The nanobody covered a patch of a Eubacteriales thioredoxin made up of a short helix, the loops on either side of it, and the edge of the cysteine-bearing active-site motif.

Target sequence: MLTELTNQNYNEVFSTEKPLVVEFYSPTCTHCKRTEAGLNEVAEEQGENVVIAKCDITANPALAQQYDVTQLPTLLFIKNGDIREKLVGFTHKLIIAENIKKLV

Starting nanobody: QVQLQESGGGSVQAGGSLRLSCVASGSISNIISIDWYRQAPGKQRELVAGILSNGNTYYGDFVKGRFTISRDNAKNTVYLQMDSLKPEDTAVYYCAATVWISEDELEHYWGHGTQVTVSS

Computed backbone of the complex, before any changes:
Amino acid sequence: MLTELTNQNYNEVFSTEKPLVVEFYSPTCTHCKRTEAGLNEVAEEQGENVVIAKCDITANPALAQQYDVTQLPTLLFIKNGDIREKLVGFTHKLIIAENIKKLV
Amino acid sequence: QVQLQESGGGSVQAGGSLRLSCVASGSISNIISIDWYRQAPGKQRELVAGILSNGNTYYGDFVKGRFTISRDNAKNTVYLQMDSLKPEDTAVYYCAATVWISEDELEHYWGHGTQVTVSS
């Protein structure tokens, strides 16, 4: 189950020592729903080895602005607070898994 | 296509108050939010407060109830009331907007900033 990232829990979520993946999305974004399906599959497969979160930009636009998100969906791949990769547009679960592997 | 003009900055003593204003003009019908950020020298820019087009507000953790964001739709203006100011609030304060430009595409606009200086 994906963690909902908000202005309220941002510091807690980003403090993880595990690989962190964040999807920026909106409720009406069809490509976001397709990418999220892949994210859910990766979350089930990886279990506790990764933190996977999603951020609704219509409720949290300041987080989208902080990371210069201009197209949805956007995935950030993060380790120790550092953005290691940023992928824009629909992303297949195999690509998601490959980028998580680079964070280990 | 969105212009943001900040005003209301200045110098005050610790414990004092200031009210910042951000006037939005241009293509403002698609604004998702107007936000205030601040940046002190040598530090990263951080969220101070924001207001969504639906009226919901949010604040950075350091605010701790000292600041209030509000909006006057008739004037296309967002205000940041800053009370109980501390020297660590000294920074340039920026108004920013997040705007839909098309389905699934956003643009971020920034004002030029206004200096707030709080002396002890």

Nothing was measured at the bench; every structure and outcome here was computed. Residues are numbered sequentially along each chain, without an antibody numbering scheme.

## Step 1: Ala97Leu

The binder's Ala97, in CDR3, hydrogen-bonded through its backbone to target Gln65. For the Ala97Leu variant, the interface was predicted to bind worse than at the start. Leucine only grazed Gln65 and the bond disappeared, perhaps because the extra bulk displaced the backbone.

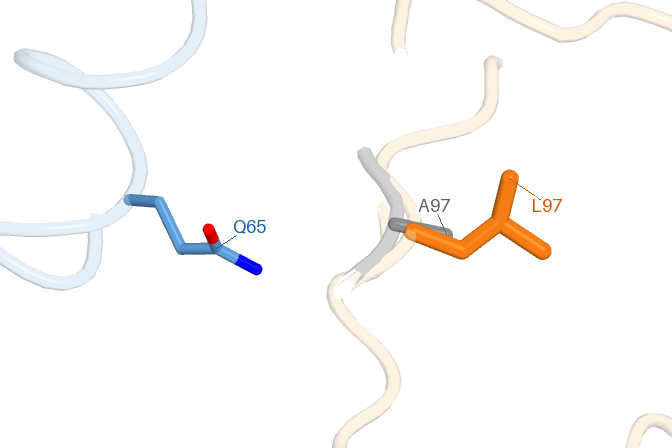
Ala97Leu beside Gln65, with the old side chain gray, the new one orange and target residues blue. Only one of the repeated predictions is pictured each time, with dashes for its possible hydrogen bonds; the discussion ignores those that don't recur across predictions.

## Step 2: Leu52Ile/Ala97Tyr/Leu106Ile

Alongside Ala97, this step changed CDR2's Leu52, which lay against target Ala59 and Pro61, and CDR3's Leu106, which touched target Ile57 and Thr70 and paired with the Thr70 backbone. Compared with the baseline, the trio produced looser predicted binding. Both isoleucines kept those contacts, and Ile106 added target Val69, but Tyr97 found no steady partner. Bulk at 97 was again a suspect, though unproven.

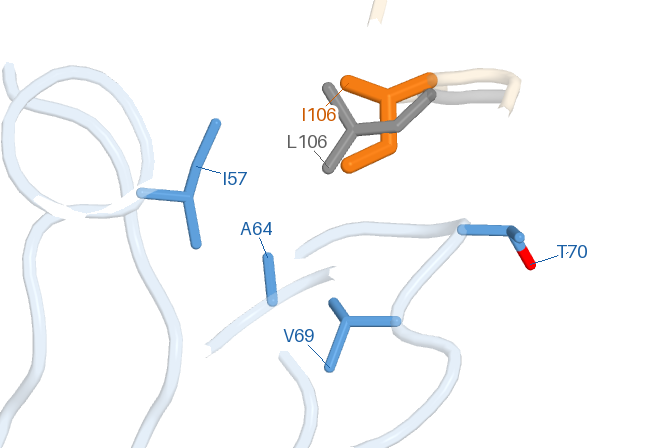
Leu106Ile with target Ile57, Ala64, Val69 and Thr70.

## Step 3: Leu52Gly

This swap removed the binder side chain covering target Ala59 and Pro61. With glycine present, the binder's hold was expected to loosen sharply. Gly52 made no lasting contact, and binder Thr98 also left Pro61, suggesting that the leucine supported the surrounding nonpolar packing.

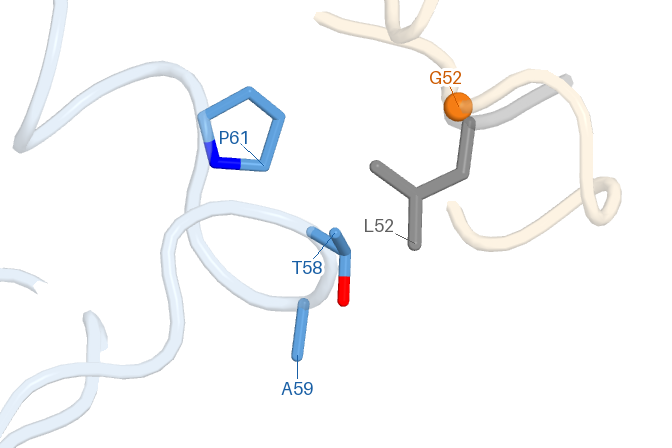
Leu52Gly with target Thr58, Ala59 and Pro61.

## Step 4: Asn56Gly/Glu105Arg/Leu106Ile

The binder's Asn56, in CDR2, had no steady contact; Glu105, in CDR3, brushed target Thr70 and Gln71; Leu106 rested on Ile57 and Thr70. This variant was predicted to bind better and became the baseline. Gly56 stayed clear of the target, Arg105 lay against Gln71, and Ile106 added Val69 while keeping its backbone bond. Binder Ile32 also reached target Thr58. Fuller packing probably helped, but no single swap could be credited.

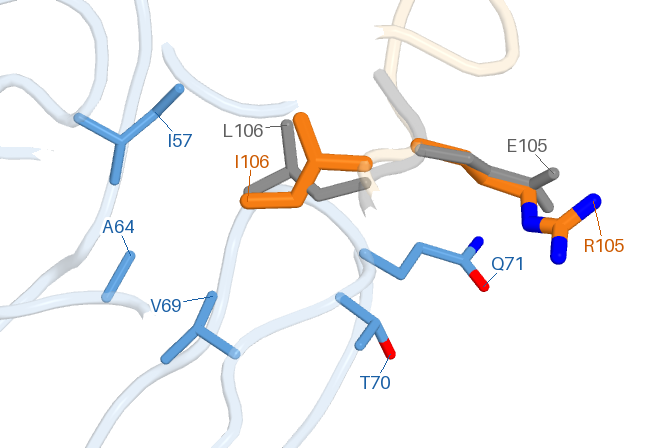
Leu106Ile and Glu105Arg with target Ile57, Val69, Thr70 and Gln71.

## Step 5: Tyr58Arg/Arg105Tyr/Ile106Val

In the new baseline, CDR2's Tyr58 touched target Ala62, Arg105 touched Gln71, and Ile106 spanned Ile57, Val69 and Thr70. Together, the swaps gave much looser modelled binding. Arg58 bonded to the target's Ala59 backbone and Tyr105 covered Thr70 and Gln71, but Val106 lost Val69 and binder Trp100 lost Ile57. Thinner hydrophobic packing may have outweighed the gains.

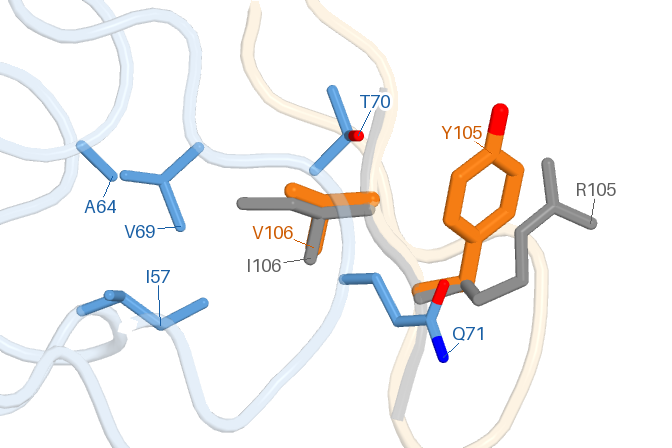
Ile106Val and Arg105Tyr with target Ile57, Val69, Thr70 and Gln71.

## Step 6: Leu52His

The binder's Leu52 still sat on target Ala59 and Pro61. With histidine there, the predicted grip weakened greatly. His52 kept Pro61 and bonded to the target's Thr58 backbone, but gave up Ala59. A polar ring was apparently a poor substitute on this nonpolar spot.

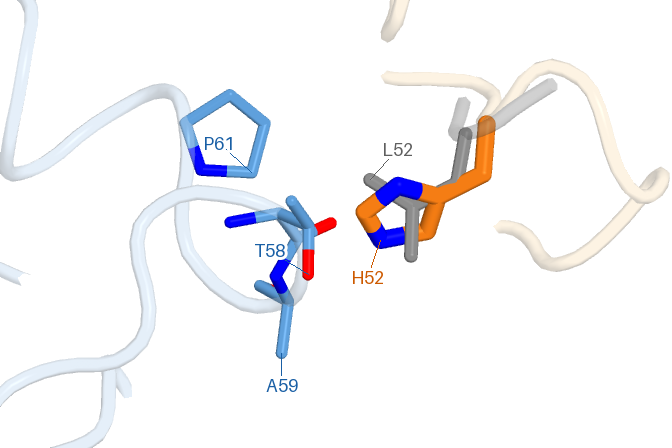
Leu52His with target Thr58, Ala59 and Pro61.

## Step 7: Ser33Thr/Asp35Glu/Tyr58Leu

In CDR1, Ser33 touched target Pro61 and Asp35 skimmed Ala62, which binder Tyr58 also contacted. The variant was computed to bind far worse. All the new side chains met Pro61, while binder Ile32 and Thr98 lost it, so crowding around the proline may have displaced established contacts.

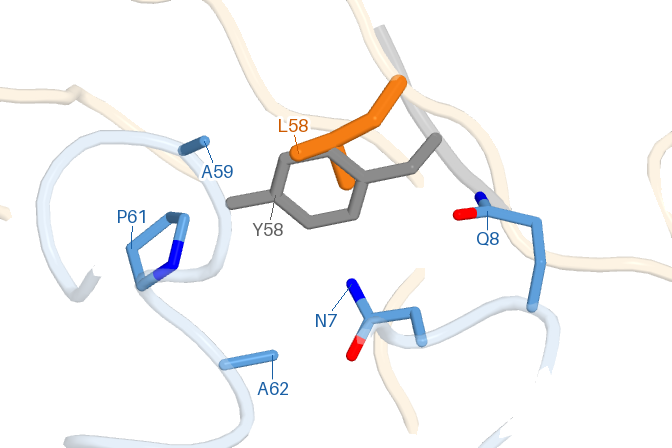
Tyr58Leu with target Ala59, Pro61 and Ala62.

## Step 8: Asp104Val/Arg105Tyr/His108Leu

Along CDR3, Asp104 paired backbones with target Leu72, Arg105 touched Gln71, and His108 lay on Ala64 and Gln65 while bonding to the Val69 backbone. Against the baseline, these swaps produced much weaker predicted binding. Val104 added packing on Leu72 and Tyr105 bonded to Gln71, but Leu108 kept only Gln65, which binder Trp110 lost. Losing the ring at 108 was one plausible cause.

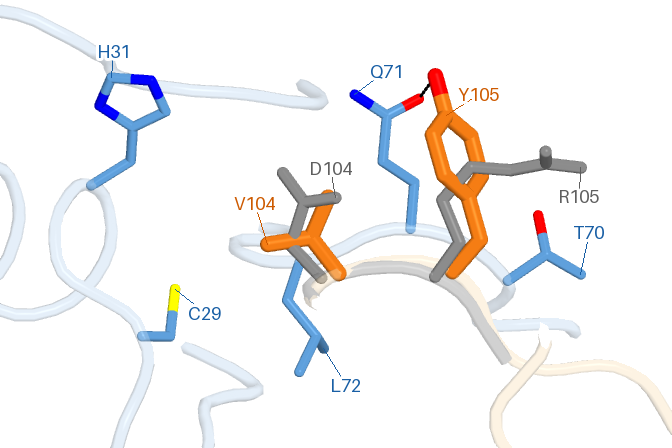
Asp104Val and Arg105Tyr with target Thr70, Gln71 and Leu72.

## Step 9: Ile32Ser/Asp104Thr/Ile106His

CDR1's Ile32 covered target Thr58 and Pro61, while Asp104 and Ile106 paired with the backbones of target Leu72 and Thr70. With these swaps, the hold was expected to slacken drastically. The binder could not be placed reliably, so no new contacts could be read; making both isoleucines polar was a likely contributor.

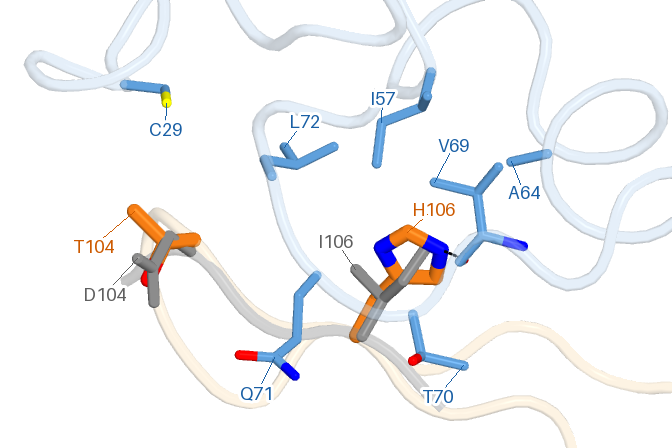
Ile106His and Asp104Thr with target Ile57, Val69, Thr70 and Leu72.

## Step 10: Leu52Asp/Tyr58Asp/Thr98Asn

The binder's Leu52 and Thr98 shared target Pro61, with Tyr58 on neighboring Ala62. The resulting interface was predicted to bind far worse. Asn98 retained Pro61 and Asp58 bonded to target Asn7 and Gln8, but Asp52 merely grazed Thr58 and binder Ile32 lost its contacts. Carboxylates, being costly to strip of water, probably suited this patch poorly.

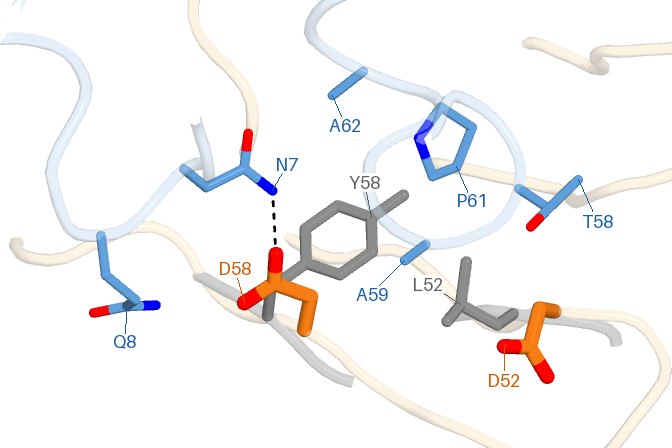
Tyr58Asp and Leu52Asp with target Asn7, Gln8, Thr58, Pro61 and Ala62.

## Step 11: Asp104Arg

The binder's Asp104 held target Leu72 through its backbone alone. Reversing the charge gave about the same predicted binding, and the baseline stayed. Arg104 kept that bond, touched target Cys29, His31 and Leu72, and hydrogen-bonded to His31. The extra contacts brought no evident benefit, suggesting that the main chain mattered most here.

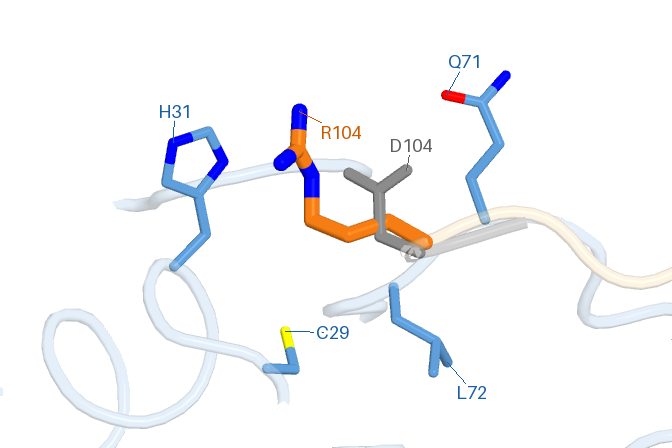
Asp104Arg with target Cys29, His31 and Leu72.

## Step 12: Leu52Val

Here the binder's leucine on target Ala59 and Pro61 was shortened. With valine in place, the modelled hold loosened. Val52 touched only Pro61, so it seemed to offer suitable chemistry with too little reach.

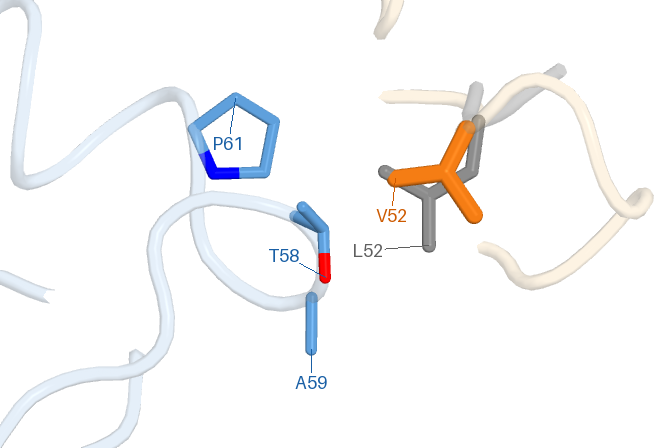
Leu52Val with target Thr58, Ala59 and Pro61.

## Step 13: Ser33Pro

The binder's Ser33 rested against target Pro61. The proline variant was predicted to bind much worse. Pro33 kept that contact, but neighboring Ile32 came off target Thr58 and Pro61, possibly because proline's constrained backbone reshaped CDR1.

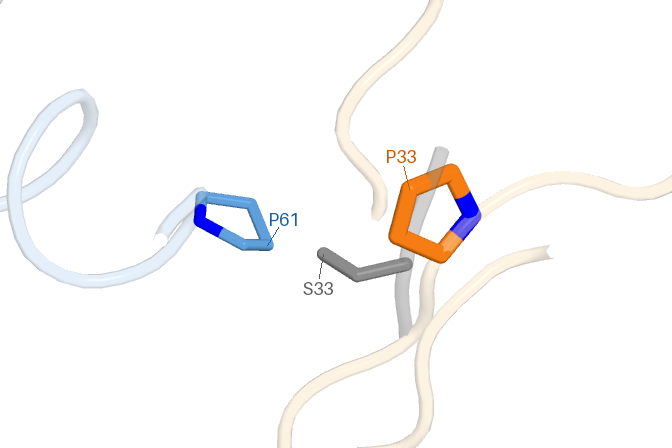
Ser33Pro beside target Pro61.

## Step 14: Ile106Lys

The binder's Ile106 nestled among target Ile57, Val69 and Thr70. Lysine produced far looser computed binding than the baseline. No trustworthy binding pose emerged, plausibly because this largely hydrophobic site could not accommodate a charge.

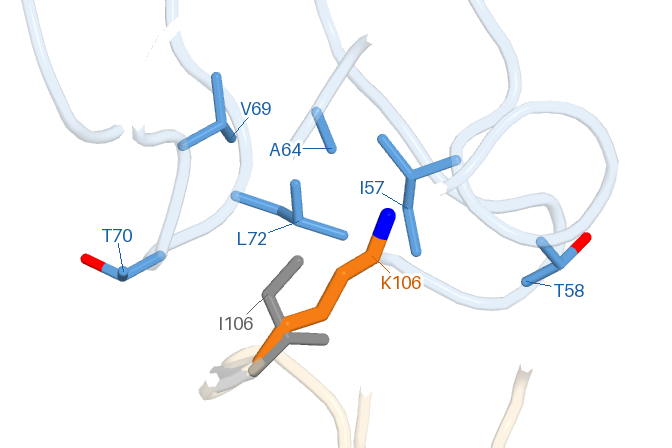
Ile106Lys, overlaid on the earlier design's pose, with target Ile57, Val69 and Thr70.

## Step 15: Ile32Ser

The binder's Ile32, on target Thr58 and Pro61, was now swapped alone. With serine present, the grip was expected to weaken markedly. Ser32 had no steady contact, and binder Leu52 lost target Ala59. The small polar side chain presumably could not replace isoleucine's nonpolar surface.

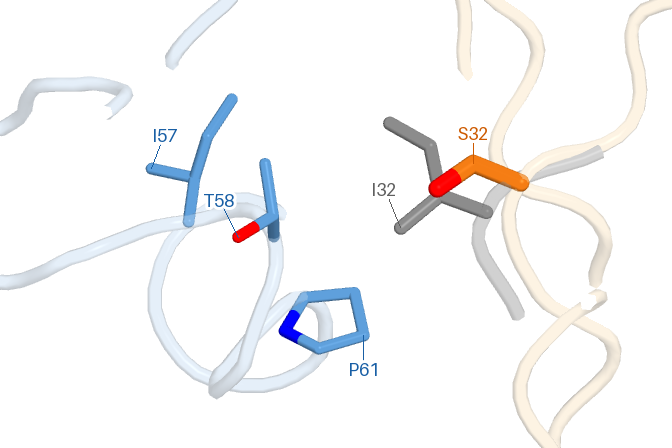
Ile32Ser with target Ile57, Thr58 and Pro61.

## Step 16: Arg105Lys

The binder's Arg105 lay along target Gln71. The lysine variant was predicted to bind essentially no differently, and arginine was retained. Lys105 only brushed Thr70 and Gln71, implying that close packing there contributed little.

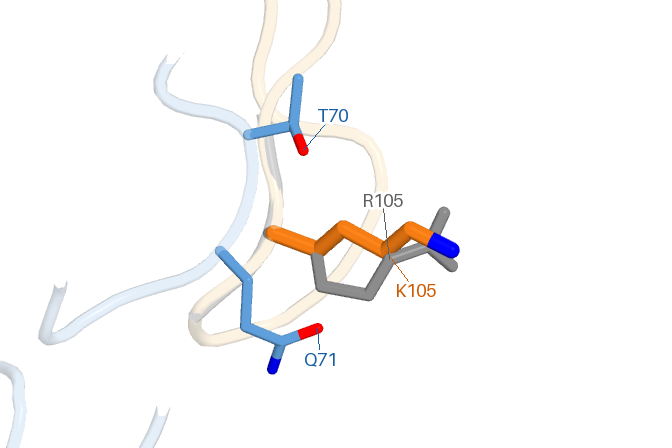
Arg105Lys with target Thr70 and Gln71.

## Step 17: Ile106Val

This step isolated the trimming of binder Ile106, which touched target Ile57, Val69 and Thr70. Valine gave looser predicted binding than the baseline. The backbone bond survived, but Val69 was lost, as was binder Trp100's contact with Ile57. One carbon fewer apparently left the site underfilled.

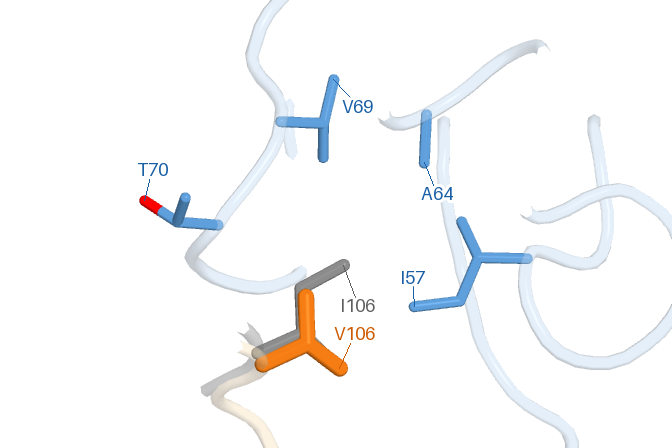
Ile106Val with target Ile57, Ala64, Val69 and Thr70.

## Step 18: His108Phe

The binder's His108 touched target Ala64 and Gln65 and bonded to the Val69 backbone. With phenylalanine there, the hold was predicted to tighten, and this became the baseline. Phe108 gave up the hydrogen bond but lay across Ala64, Gln65, Val69 and Thr70. Broader nonpolar contact seemed to more than repay the loss.

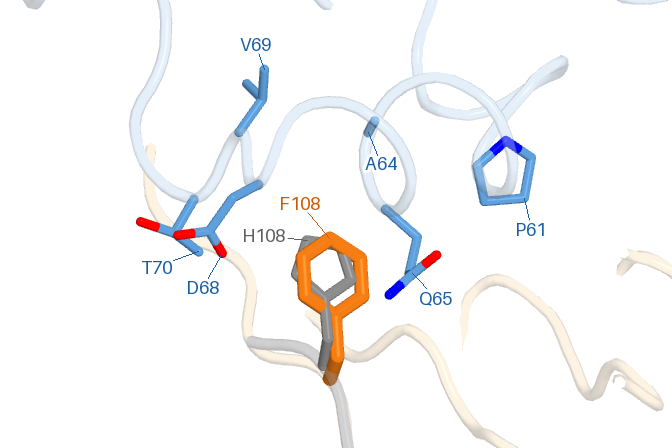
His108Phe with target Ala64, Gln65, Val69 and Thr70.

## Step 19: Asp104Trp/Arg105Phe/Phe108Tyr

The binder's Asp104 paired with target Leu72, Arg105 touched Gln71, and Phe108 covered Ala64, Gln65, Val69 and Thr70. This variant was computed to bind worse. Trp104 added target Cys29 and His31, and Phe105 kept Gln71. Tyr108 bonded to the backbones of Ala64, Gln65 and Val69 but no longer packed against Ala64 or Thr70. That trade may have been costly, though the swaps could not be separated.

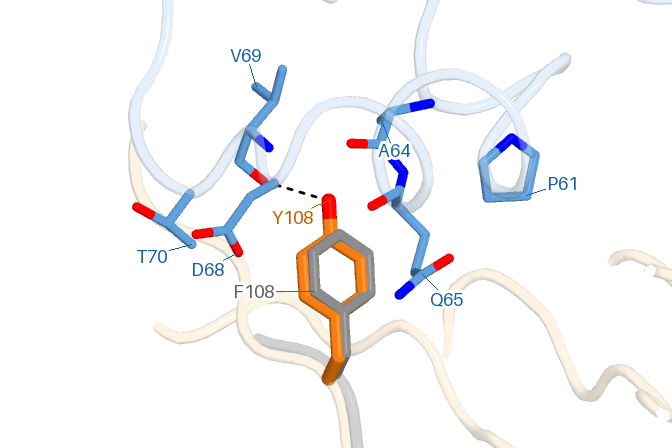
Phe108Tyr with target Ala64, Gln65, Val69 and Thr70.

## What this target wants

The best design came from step 18 and carried Asn56Gly/Glu105Arg/Leu106Ile/His108Phe. It was predicted to bind far better than the starting nanobody, with a confidently modelled interface.

Final nanobody: QVQLQESGGGSVQAGGSLRLSCVASGSISNIISIDWYRQAPGKQRELVAGILSNGGTYYGDFVKGRFTISRDNAKNTVYLQMDSLKPEDTAVYYCAATVWISEDRIEFYWGHGTQVTVSS

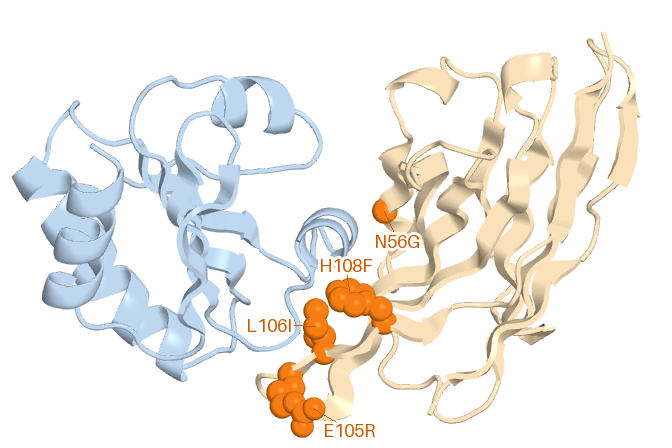
The final complex, with the target pale blue, the binder pale orange and side chains changed from the start as orange spheres.

The predictions favored well-fitted hydrophobic side chains in two areas. Around target Thr58, Ala59 and Pro61, they preferred isoleucine at binder position 32 and leucine at 52, with serine retained at 33. Against target Ile57 and the stretch from Ala64 to Thr70, they preferred isoleucine at 106 and phenylalanine at 108.

The backbone bonds from binder 104 and 106 to target Leu72 and Thr70 persisted in the final design, as did packing by binder Tyr37, Leu47, Thr98, Trp100 and Trp110, none of which was swapped alone. Positions 104 and 105 were more forgiving, accepting arginine and lysine respectively.

The predictions argued against shortened, polar or charged side chains at binder positions 32, 52 and 106, against proline at 33, and probably against bulk at 97. New hydrogen bonds did not make up for lost nonpolar packing in the variants that traded one for the other.